The target was a probable hydrolase from Aquaspirillaceae.

Target sequence: MPTPTVIRAGCYRKLLSRLDDAFDVHAIERIGHDPRYPVSDNWPHLVDEMEQAIAAVGRPVIGVGHSLGGALTVMVALRRPDLFRGLVILDSPLMSPWRSRGLWAAKRLGRIEAITPAGVTLRRRDAFDSTDAMQAYFAAKRPFSRFDPDVLADYARLGSEPSDGGVRLAFRPEIEYRVYCTLPHVWSRLARPLAMPAVYVVGQQTDVIKPADLRFIRRRLGMQVEPAPGSHLFPLEYPLATADLVTRLAAGW

Starting binder sequence: MKYVELRIRRVGEDFEVELKVDDDFEYEISDREDAEELADIIMKIANADNDDEDIRVRIIMEDFDQ

A model of the two together, with the target as the first chain:
């Protein structure tokens, strides 16, 4: 059975549950939290972590990834095409050469927070008296206010852990910050046509993906590009529609 | 003090783009939209003066019709 790849399974539960109707789903959780695979510049160890997790399935998969997970999935697919029957990539930051150069300059100049949400991520409130308090707090905040209600509940309940008489976010803000500070700027060096059927799905209201990225994705990675309603976070805004789209795109793989 | 210089030259329908950060240098041929996106990124970097080292920024647009 084809296998989607998802980094943070808790908030993707509704999407994954619908995919399970059509696929044998294997979810990958908490990438970047294993000290054997540190978060470092251009993510070489995160790619190793993702590769190990995919290879452990034991047969070629349909790789499905969103954002960080999608970028890592593409990097693994470029290295290990034998692991994949196909790819569906959901609004992941596969950056054009010149956006990659800007990112390189920002890293060199110590100004990564100027061009990524790294600083906002680090300053996010991550501790609450209860999961109910966490859910209520985030329900009022963009981008969380656009989430499917069940996704938001899952973010609070399944994406948290006990801490000092309350709860805290399980995917730690410090790790997310480090991920943004180390975003790959090497896409032009990695790029070649993907060796399996591959579709890139871009949110129609994305503020992360630019036209230059889509040209790079089409020309250098050889992916088909499909639009979907929603923002960069459309899989969390419309989890059932996203799952149905993935199922349709992967038909016959 | 750190220095960033973006130099953009039109060469026919393409652009020659040079990005220099201190002593490091990158060069590539690009189209107009890509050059404009890089310029926007460099301006965001320049405007993000927080408390750290100042950055001198220079963006040069040259018009070559040959």
């Amino acid at each position: 059975m084809p296998t989607p790849t998802v980094i943070r399974a808790g908030c993707y539960r509704k999407l994954l549950s619908r995919l399970d109707d059509a696929f044998d789903v294997h979810a990958i959780e908490r990438i970047g939290h294993d000290p054997r695979y540190p978060v470092s510049d251009n993510w070489p160890h995160l790619v190793d972590e993702m590769e190990q997790a995919i290879a452990a399935v034991g047969r070629p998969v349909i790789g499905v990834g969103h954002s960080l997970g999608g970028a890592l999935t593409v990097m693994v697919a470029l290295r290990r095409p034998d692991l994949f029957r196909g790819l569906v990539i959901l609004d992941s930051p596969l950056m054009s050469p010149w956006r990659s150069r800007g990112l390189w300059a920002a890293k060199r100049l110590g100004r990564i927070e100027a061009i990524t949400p790294a600083g906002v991520t680090l300053r996010r409130r991550d501790a609450f008296d209860s999961t109910d308090a966490m859910q209520a707090y985030f329900a009022a905040k963009r981008p969380f206010s656009r989430f499917d209600p069940d996704v938001l509940a899952d973010y609070a309940r399944l994406g948290s852990e006990p801490s000092d008489g309350g709860v805290r976010l399980a995917f730690r803000p410090e790790i997310e910050y480090r991920v943004y500070c180390t975003l790959p700027h090497v896409w032009s060096r990695l790029a070649r046509p993907l060796a399996m059927p591959a579709v890139y799905v871009v949110g129609q209201q994305t503020d992360v993906i630019k036209p230059a990225d889509l040209r790079f994705i089409r020309r250098r990675l050889g992916m088909q590009v499909e639009p979907a309603p929603g923002s960069h976070l459309f899989p969390l805004e419309y989890p059932l529609a996203t799952a149905d789209l993935v199922t349709r795109l992967a038909a016959g793989w | 003090m750190k220095y960033v210089e973006l130099r953009i030259r039109r060469v026919g329908e393409d652009f020659e783009v040079e990005l220099k950060v201190d002593d490091d240098f990158e060069y590539e041929i690009s189209d107009r939209e890509d050059a404009e996106e890089l310029a926007d990124i460099i301006m965001k970097i320049a405007n993000a003066d927080n408390d750290d080292e100042d950055i001198r920024v220079r963006i040069i647009m040259e018009d070559f019709d040959q």

Every structure and effect reported here came from a computer model's prediction and appraisal of the interface, not from measurement.

## Variant 1: E37D and L38I

Two replacements in the binder's helix, E37D and L38I, were together strongly favored by the calculation. Glu37 had only grazed the target, whereas the shorter Asp37 rested against target Arg99. Ile38, like the leucine before it, lay against target Trp98. Elsewhere, binder Leu19 and Glu26 gained contact with Trp98 and binder Asp22 formed a salt bridge with target Arg108, while binder Val21 and Ser30 lost their packing against target Leu109 and Trp98, respectively.

The interface appeared to have settled into a better fit, though neither replacement could be credited alone. This variant became the working design.

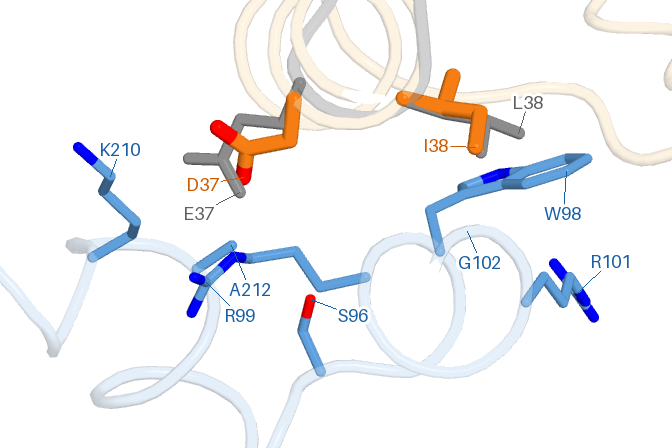
E37D and L38I near target Trp98, Arg99 and Lys210, with old side chains in gray, new ones in orange and target residues in blue. These views use one predicted model apiece and draw its polar contacts as dashes; the text counts only contacts that most of the models share.

## Variant 2: D31Y

The calculation strongly disfavored D31Y, in a binder loop, and it was discarded. Asp31 had formed a salt bridge with target Arg215; with tyrosine there, the binder could not be placed reliably on the target. The lost charge pair or the added bulk may have been responsible.

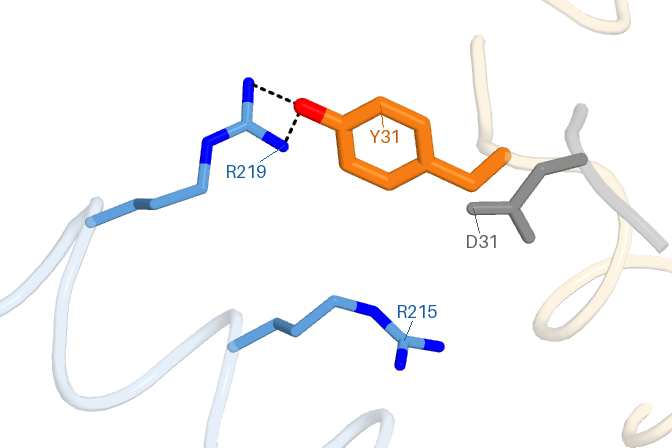
D31Y beside target Arg215 and Arg219.

## Variant 3: E26F

E26F, in the binder's third strand, was favored by a wide margin. Glu26 had lain against target Trp98 and Arg101, forming a salt bridge with the latter. Phe26 gave up that bridge but kept both neighbors and also reached target Trp104. An aromatic ring can pack against both tryptophan rings and the flat end of an arginine, which probably suited this patch better than a carboxylate did. Phe26 joined the working design.

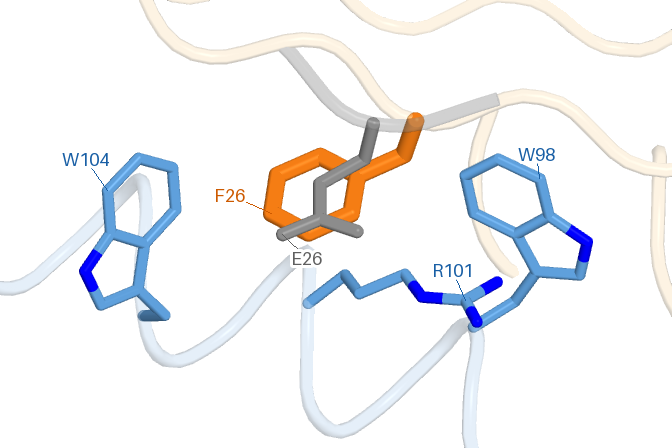
E26F among target Trp98, Arg101 and Trp104.

## Variant 4: E28S and I41R

Combining E28S in the binder's third strand with I41R in its helix was heavily disfavored, and neither was kept. Glu28 had touched target Trp98 and paired with target Arg101, while Ile41 had covered target Arg99, Gly102 and Ile115. No dependable arrangement emerged for the variant. Serine removed a negative charge and arginine added a positive one facing an arginine-rich surface, so either could have done the harm.

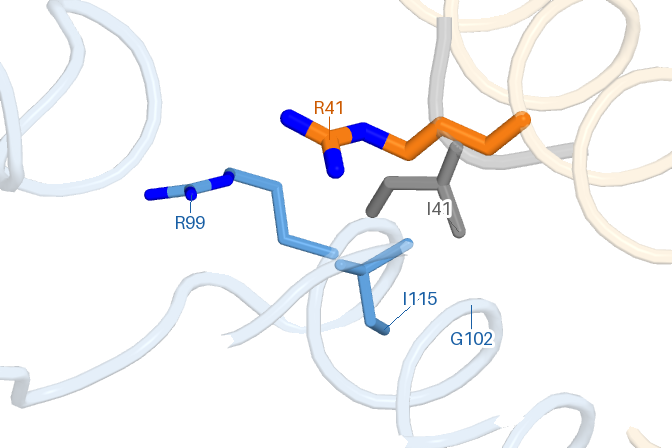
I41R near target Arg99, Gly102 and Ile115.

## Variant 5: F26L

The binder replacement F26L was strongly disfavored by the calculation. Leucine still reached target Trp98, Arg101 and Trp104, but binder Glu33, Asp34 and Asp37 lost their packing against target Pro211, Trp98 and Lys210, respectively. A branched aliphatic group may have seated the binder differently from a flat ring. Phe26 was retained.

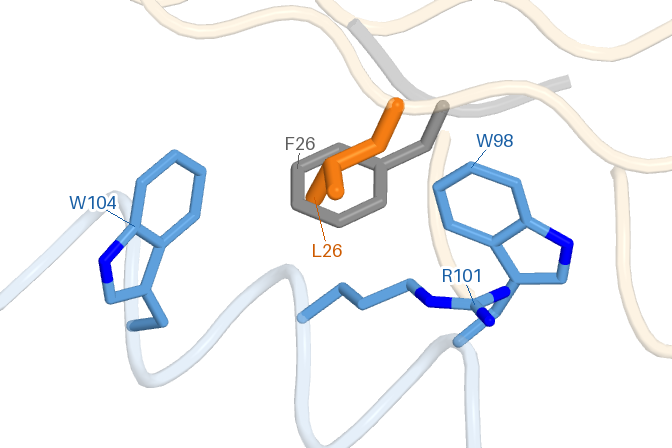
F26L with target Trp98, Arg101 and Trp104.

## Variant 6: I55V

The calculation was indifferent to I55V, in the binder's fourth strand. Valine met target Leu109 and Arg111 just as isoleucine had, suggesting that the extra carbon contributed little. The working design kept Ile55.

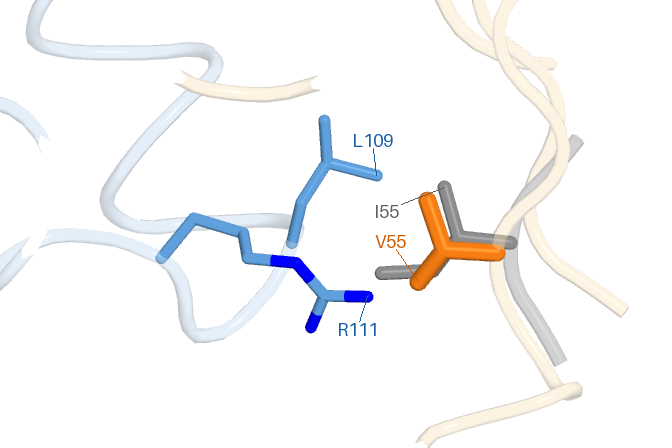
I55V next to target Leu109 and Arg111.

## Variant 7: L19I

L19I, in the binder's second strand, was sharply disfavored and was set aside. Both isomers touched target Trp98. However, contact with target Ala105 passed from binder Ile45 to Val21, and binder Glu33 and Asp37 lost their packing against target Pro211 and Lys210. Moving the side chain's branch point closer to the backbone may have shifted how the binder's sheet and helix met the target.

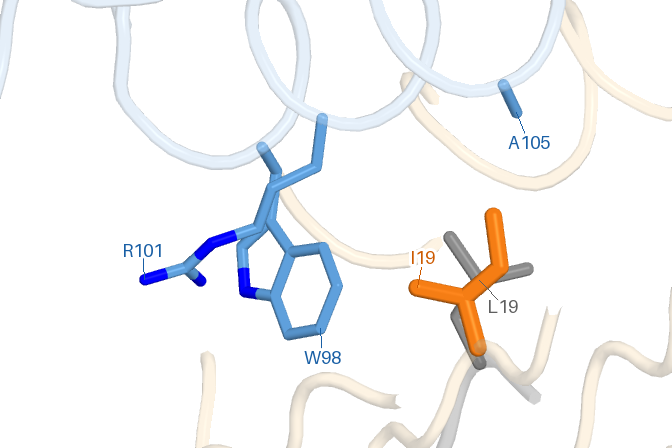
L19I near target Trp98, Arg101 and Ala105.

## Variant 8: E33P

In the binder's helix, E33P proved strongly disfavored. Glu33 had leaned on target Pro211 and formed a salt bridge with target Arg215, whereas the variant yielded no trustworthy complex. Proline lacks both the charge and a backbone amide hydrogen, so it may have disturbed the helix as well as removing the bridge. Glu33 stayed.

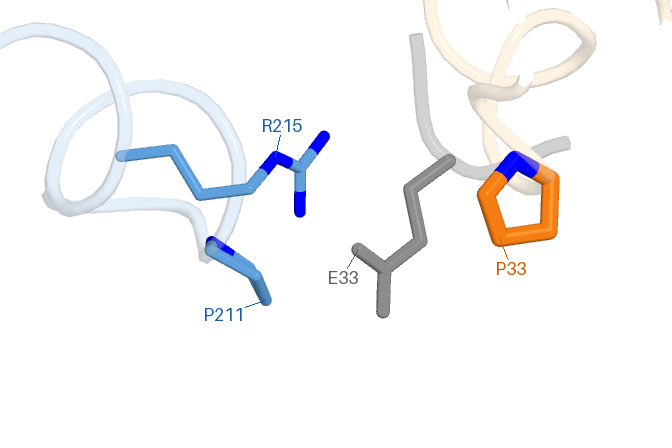
E33P, laid onto the earlier design's pose, beside target Pro211 and Arg215.

## Variant 9: F26K

The calculation disfavored F26K, and the binder kept its phenylalanine. Lys26 contacted the same target residues, Trp98, Arg101 and Trp104. Binder Leu19 gained contact with target Arg101 and Trp104, and binder Val21 with target Ala105, while binder Asp37 parted from target Lys210.

Lysine's long, flexible chain may have partly stood in for the ring. Because it cost less than leucine had, hydrophobicity alone could not explain the preference at this position.

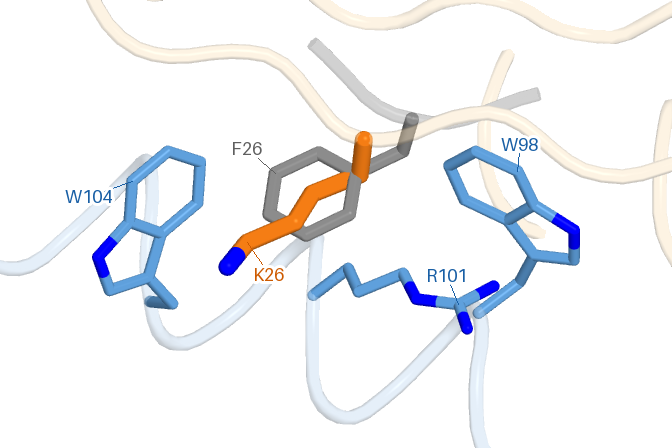
F26K among target Trp98, Arg101 and Trp104.

## Variant 10: D22N and F26Y

D22N, in a binder loop, and F26Y were disfavored as a pair, and both were dropped. Neutral Asn22 only brushed target Arg108, where Asp22 had made a salt bridge. Tyr26 preserved the ring's contacts with target Trp98, Arg101 and Trp104. The lost bridge offered the more visible explanation, but a cost from tyrosine's hydroxyl could not be excluded.

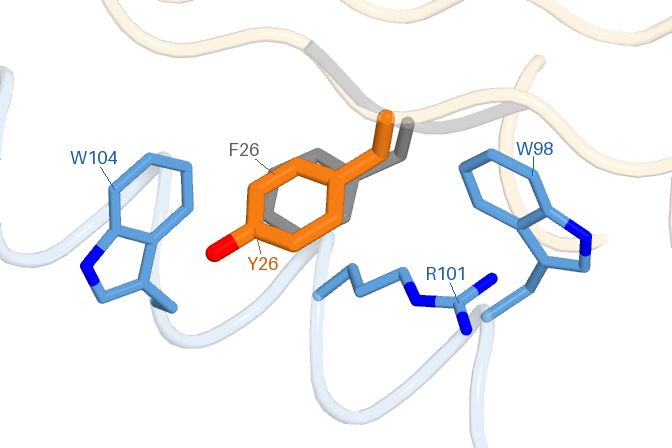
F26Y beside target Trp98, Arg101 and Trp104.

## Variant 11: I38V

Shortening a side chain of the binder's helix with I38V was disfavored by the calculation. Both residues touched target Trp98, so the contacts did not explain the difference; valine perhaps filled the space beside the ring less completely. Ile38 remained.

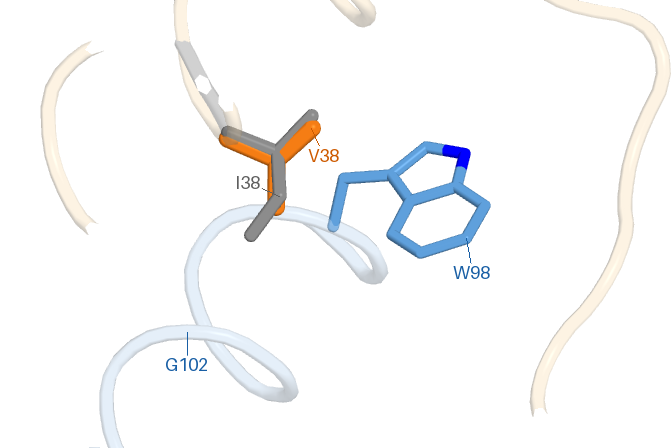
I38V near target Trp98 and Gly102.

## Variant 12: D49S

The calculation favored D49S, in the binder's helix. Asp49 had made no lasting contact with the target, but Ser49 formed a hydrogen bond with target Arg111, as did the backbone of binder Ala48. Binder Ile55 lost its contact with that arginine. The small hydroxyl side chain apparently let Arg111 settle against the helix, which aspartate had not achieved despite its complementary charge. Ser49 entered the working design.

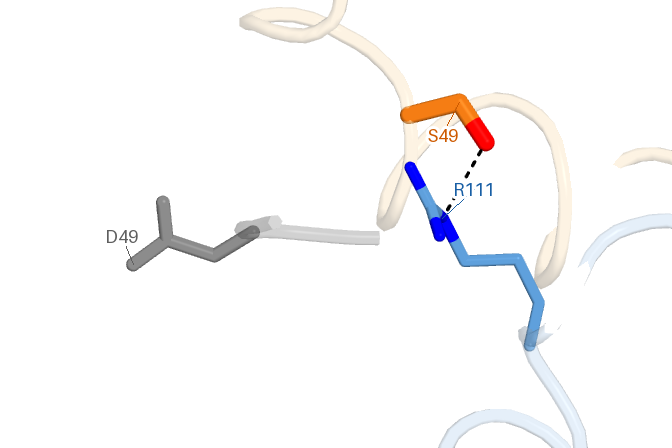
D49S and target Arg111, with the old binder laid onto the new pose.

## Variant 13: E33D

E33D, in the binder's helix, was neither favored nor disfavored. Aspartate kept the salt bridge with target Arg215 but no longer rested on target Pro211, which suggested that the charge mattered more than that packing. The replacement was not adopted.

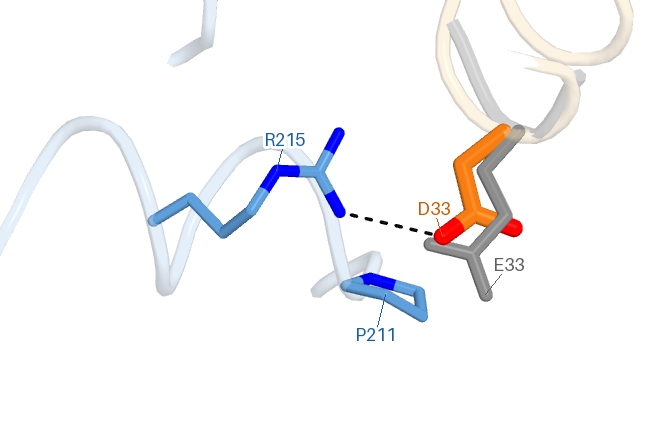
E33D next to target Pro211 and Arg215.

## Variant 14: K20N

The replacement K20N, in the binder's second strand, left the calculated outcome about the same. Neither side chain engaged the target consistently, in keeping with a position outside the interface. Lys20 was kept.

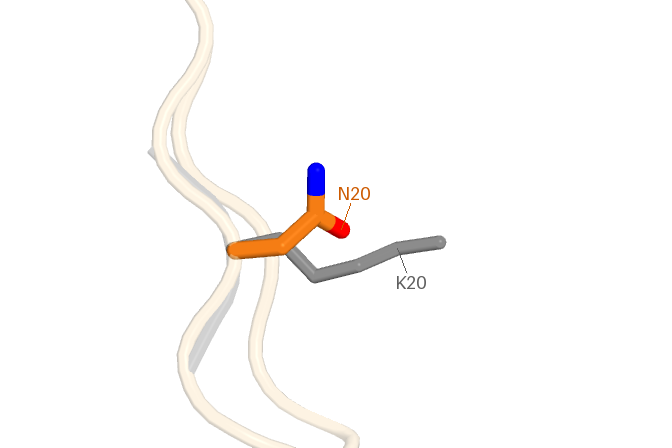
K20N, with no target residue close enough to be drawn.

## Variant 15: D34S

The calculation treated D34S, in the binder's helix, as neutral. Asp34 had contacted target Trp98 and paired with target Arg215; serine merely skimmed these residues and target Ala212. A new hydrogen bond from binder Glu28 to Trp98 may have compensated, and binder Asp31 and Glu33 still supplied charge near Arg215. The working design was unchanged.

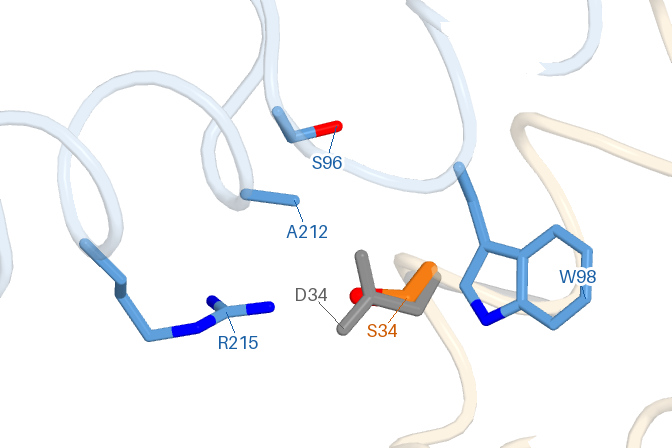
D34S near target Ser96, Trp98, Ala212 and Arg215.

## Variant 16: K44W

K44W, also in the binder's helix, was strongly disfavored and was not carried forward. Lys44 had lain against target Ile115, but with tryptophan the binder's placement became uncertain. The rigid, bulky ring may not have fitted where a flexible chain had.

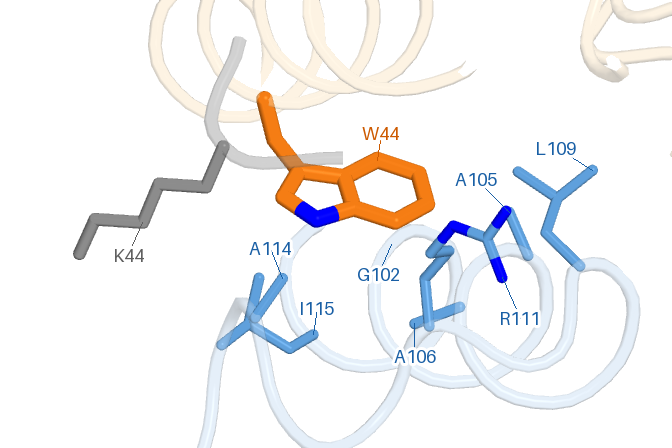
K44W with surrounding target residues, including Arg111, Ala114 and Ile115.

## The resulting design and the target's preferences

The best design was variant 12, which carried E26F, E37D, L38I and D49S. The calculation strongly favored it over the starting binder, and its interface was predicted with confidence.

Final binder sequence: MKYVELRIRRVGEDFEVELKVDDDFFYEISDREDAEDIADIIMKIANASNDDEDIRVRIIMEDFDQ

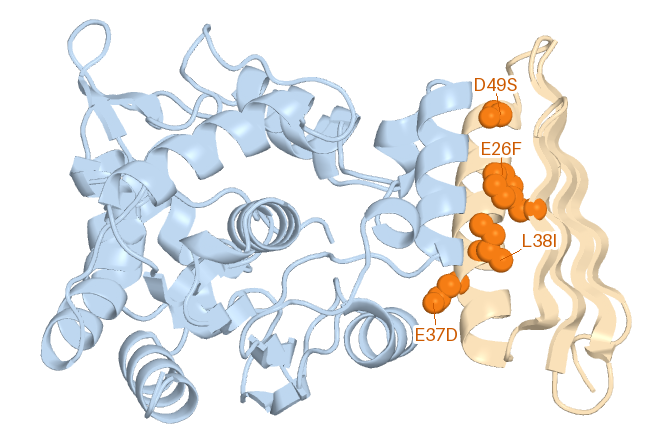
The whole final complex, with the target in pale blue, the binder in pale orange and side chains that differ from the start as orange spheres.

The predictions favored a binder that covered the target's tryptophan-bearing helical surface with closely fitted nonpolar side chains. Phenylalanine was the best residue tried at binder position 26, against target Trp98, Arg101 and Trp104. Beside Trp98, the binder did better with leucine than isoleucine at 19, and with isoleucine than valine at 38. Binder Ile41 and Ile45 extended the packing across target Gly102, Ala105, Ala106 and Ile115, while binder position 55 accepted isoleucine or valine.

Around this core, the favored design offered acidic or hydrogen-bonding partners to the target's arginines: binder Asp22 and Asp24 for Arg108, Glu28 for Arg101, Ser49 and Asp52 for Arg111, and Asp31, Glu33 and Asp34 for Arg215. Binder Asp37 lay against target Arg99 and Lys210. Either acid served at binder position 33, and position 34 tolerated serine.

The predictions argued against bulky aromatics at binder positions 31 and 44, proline at 33, and leucine or lysine at 26. They also disfavored E28S with I41R and D22N with F26Y, although these were judged only as pairs. Around target Trp98, even conservative exchanges of nonpolar residues were costly, suggesting that side-chain shape mattered along with chemical class.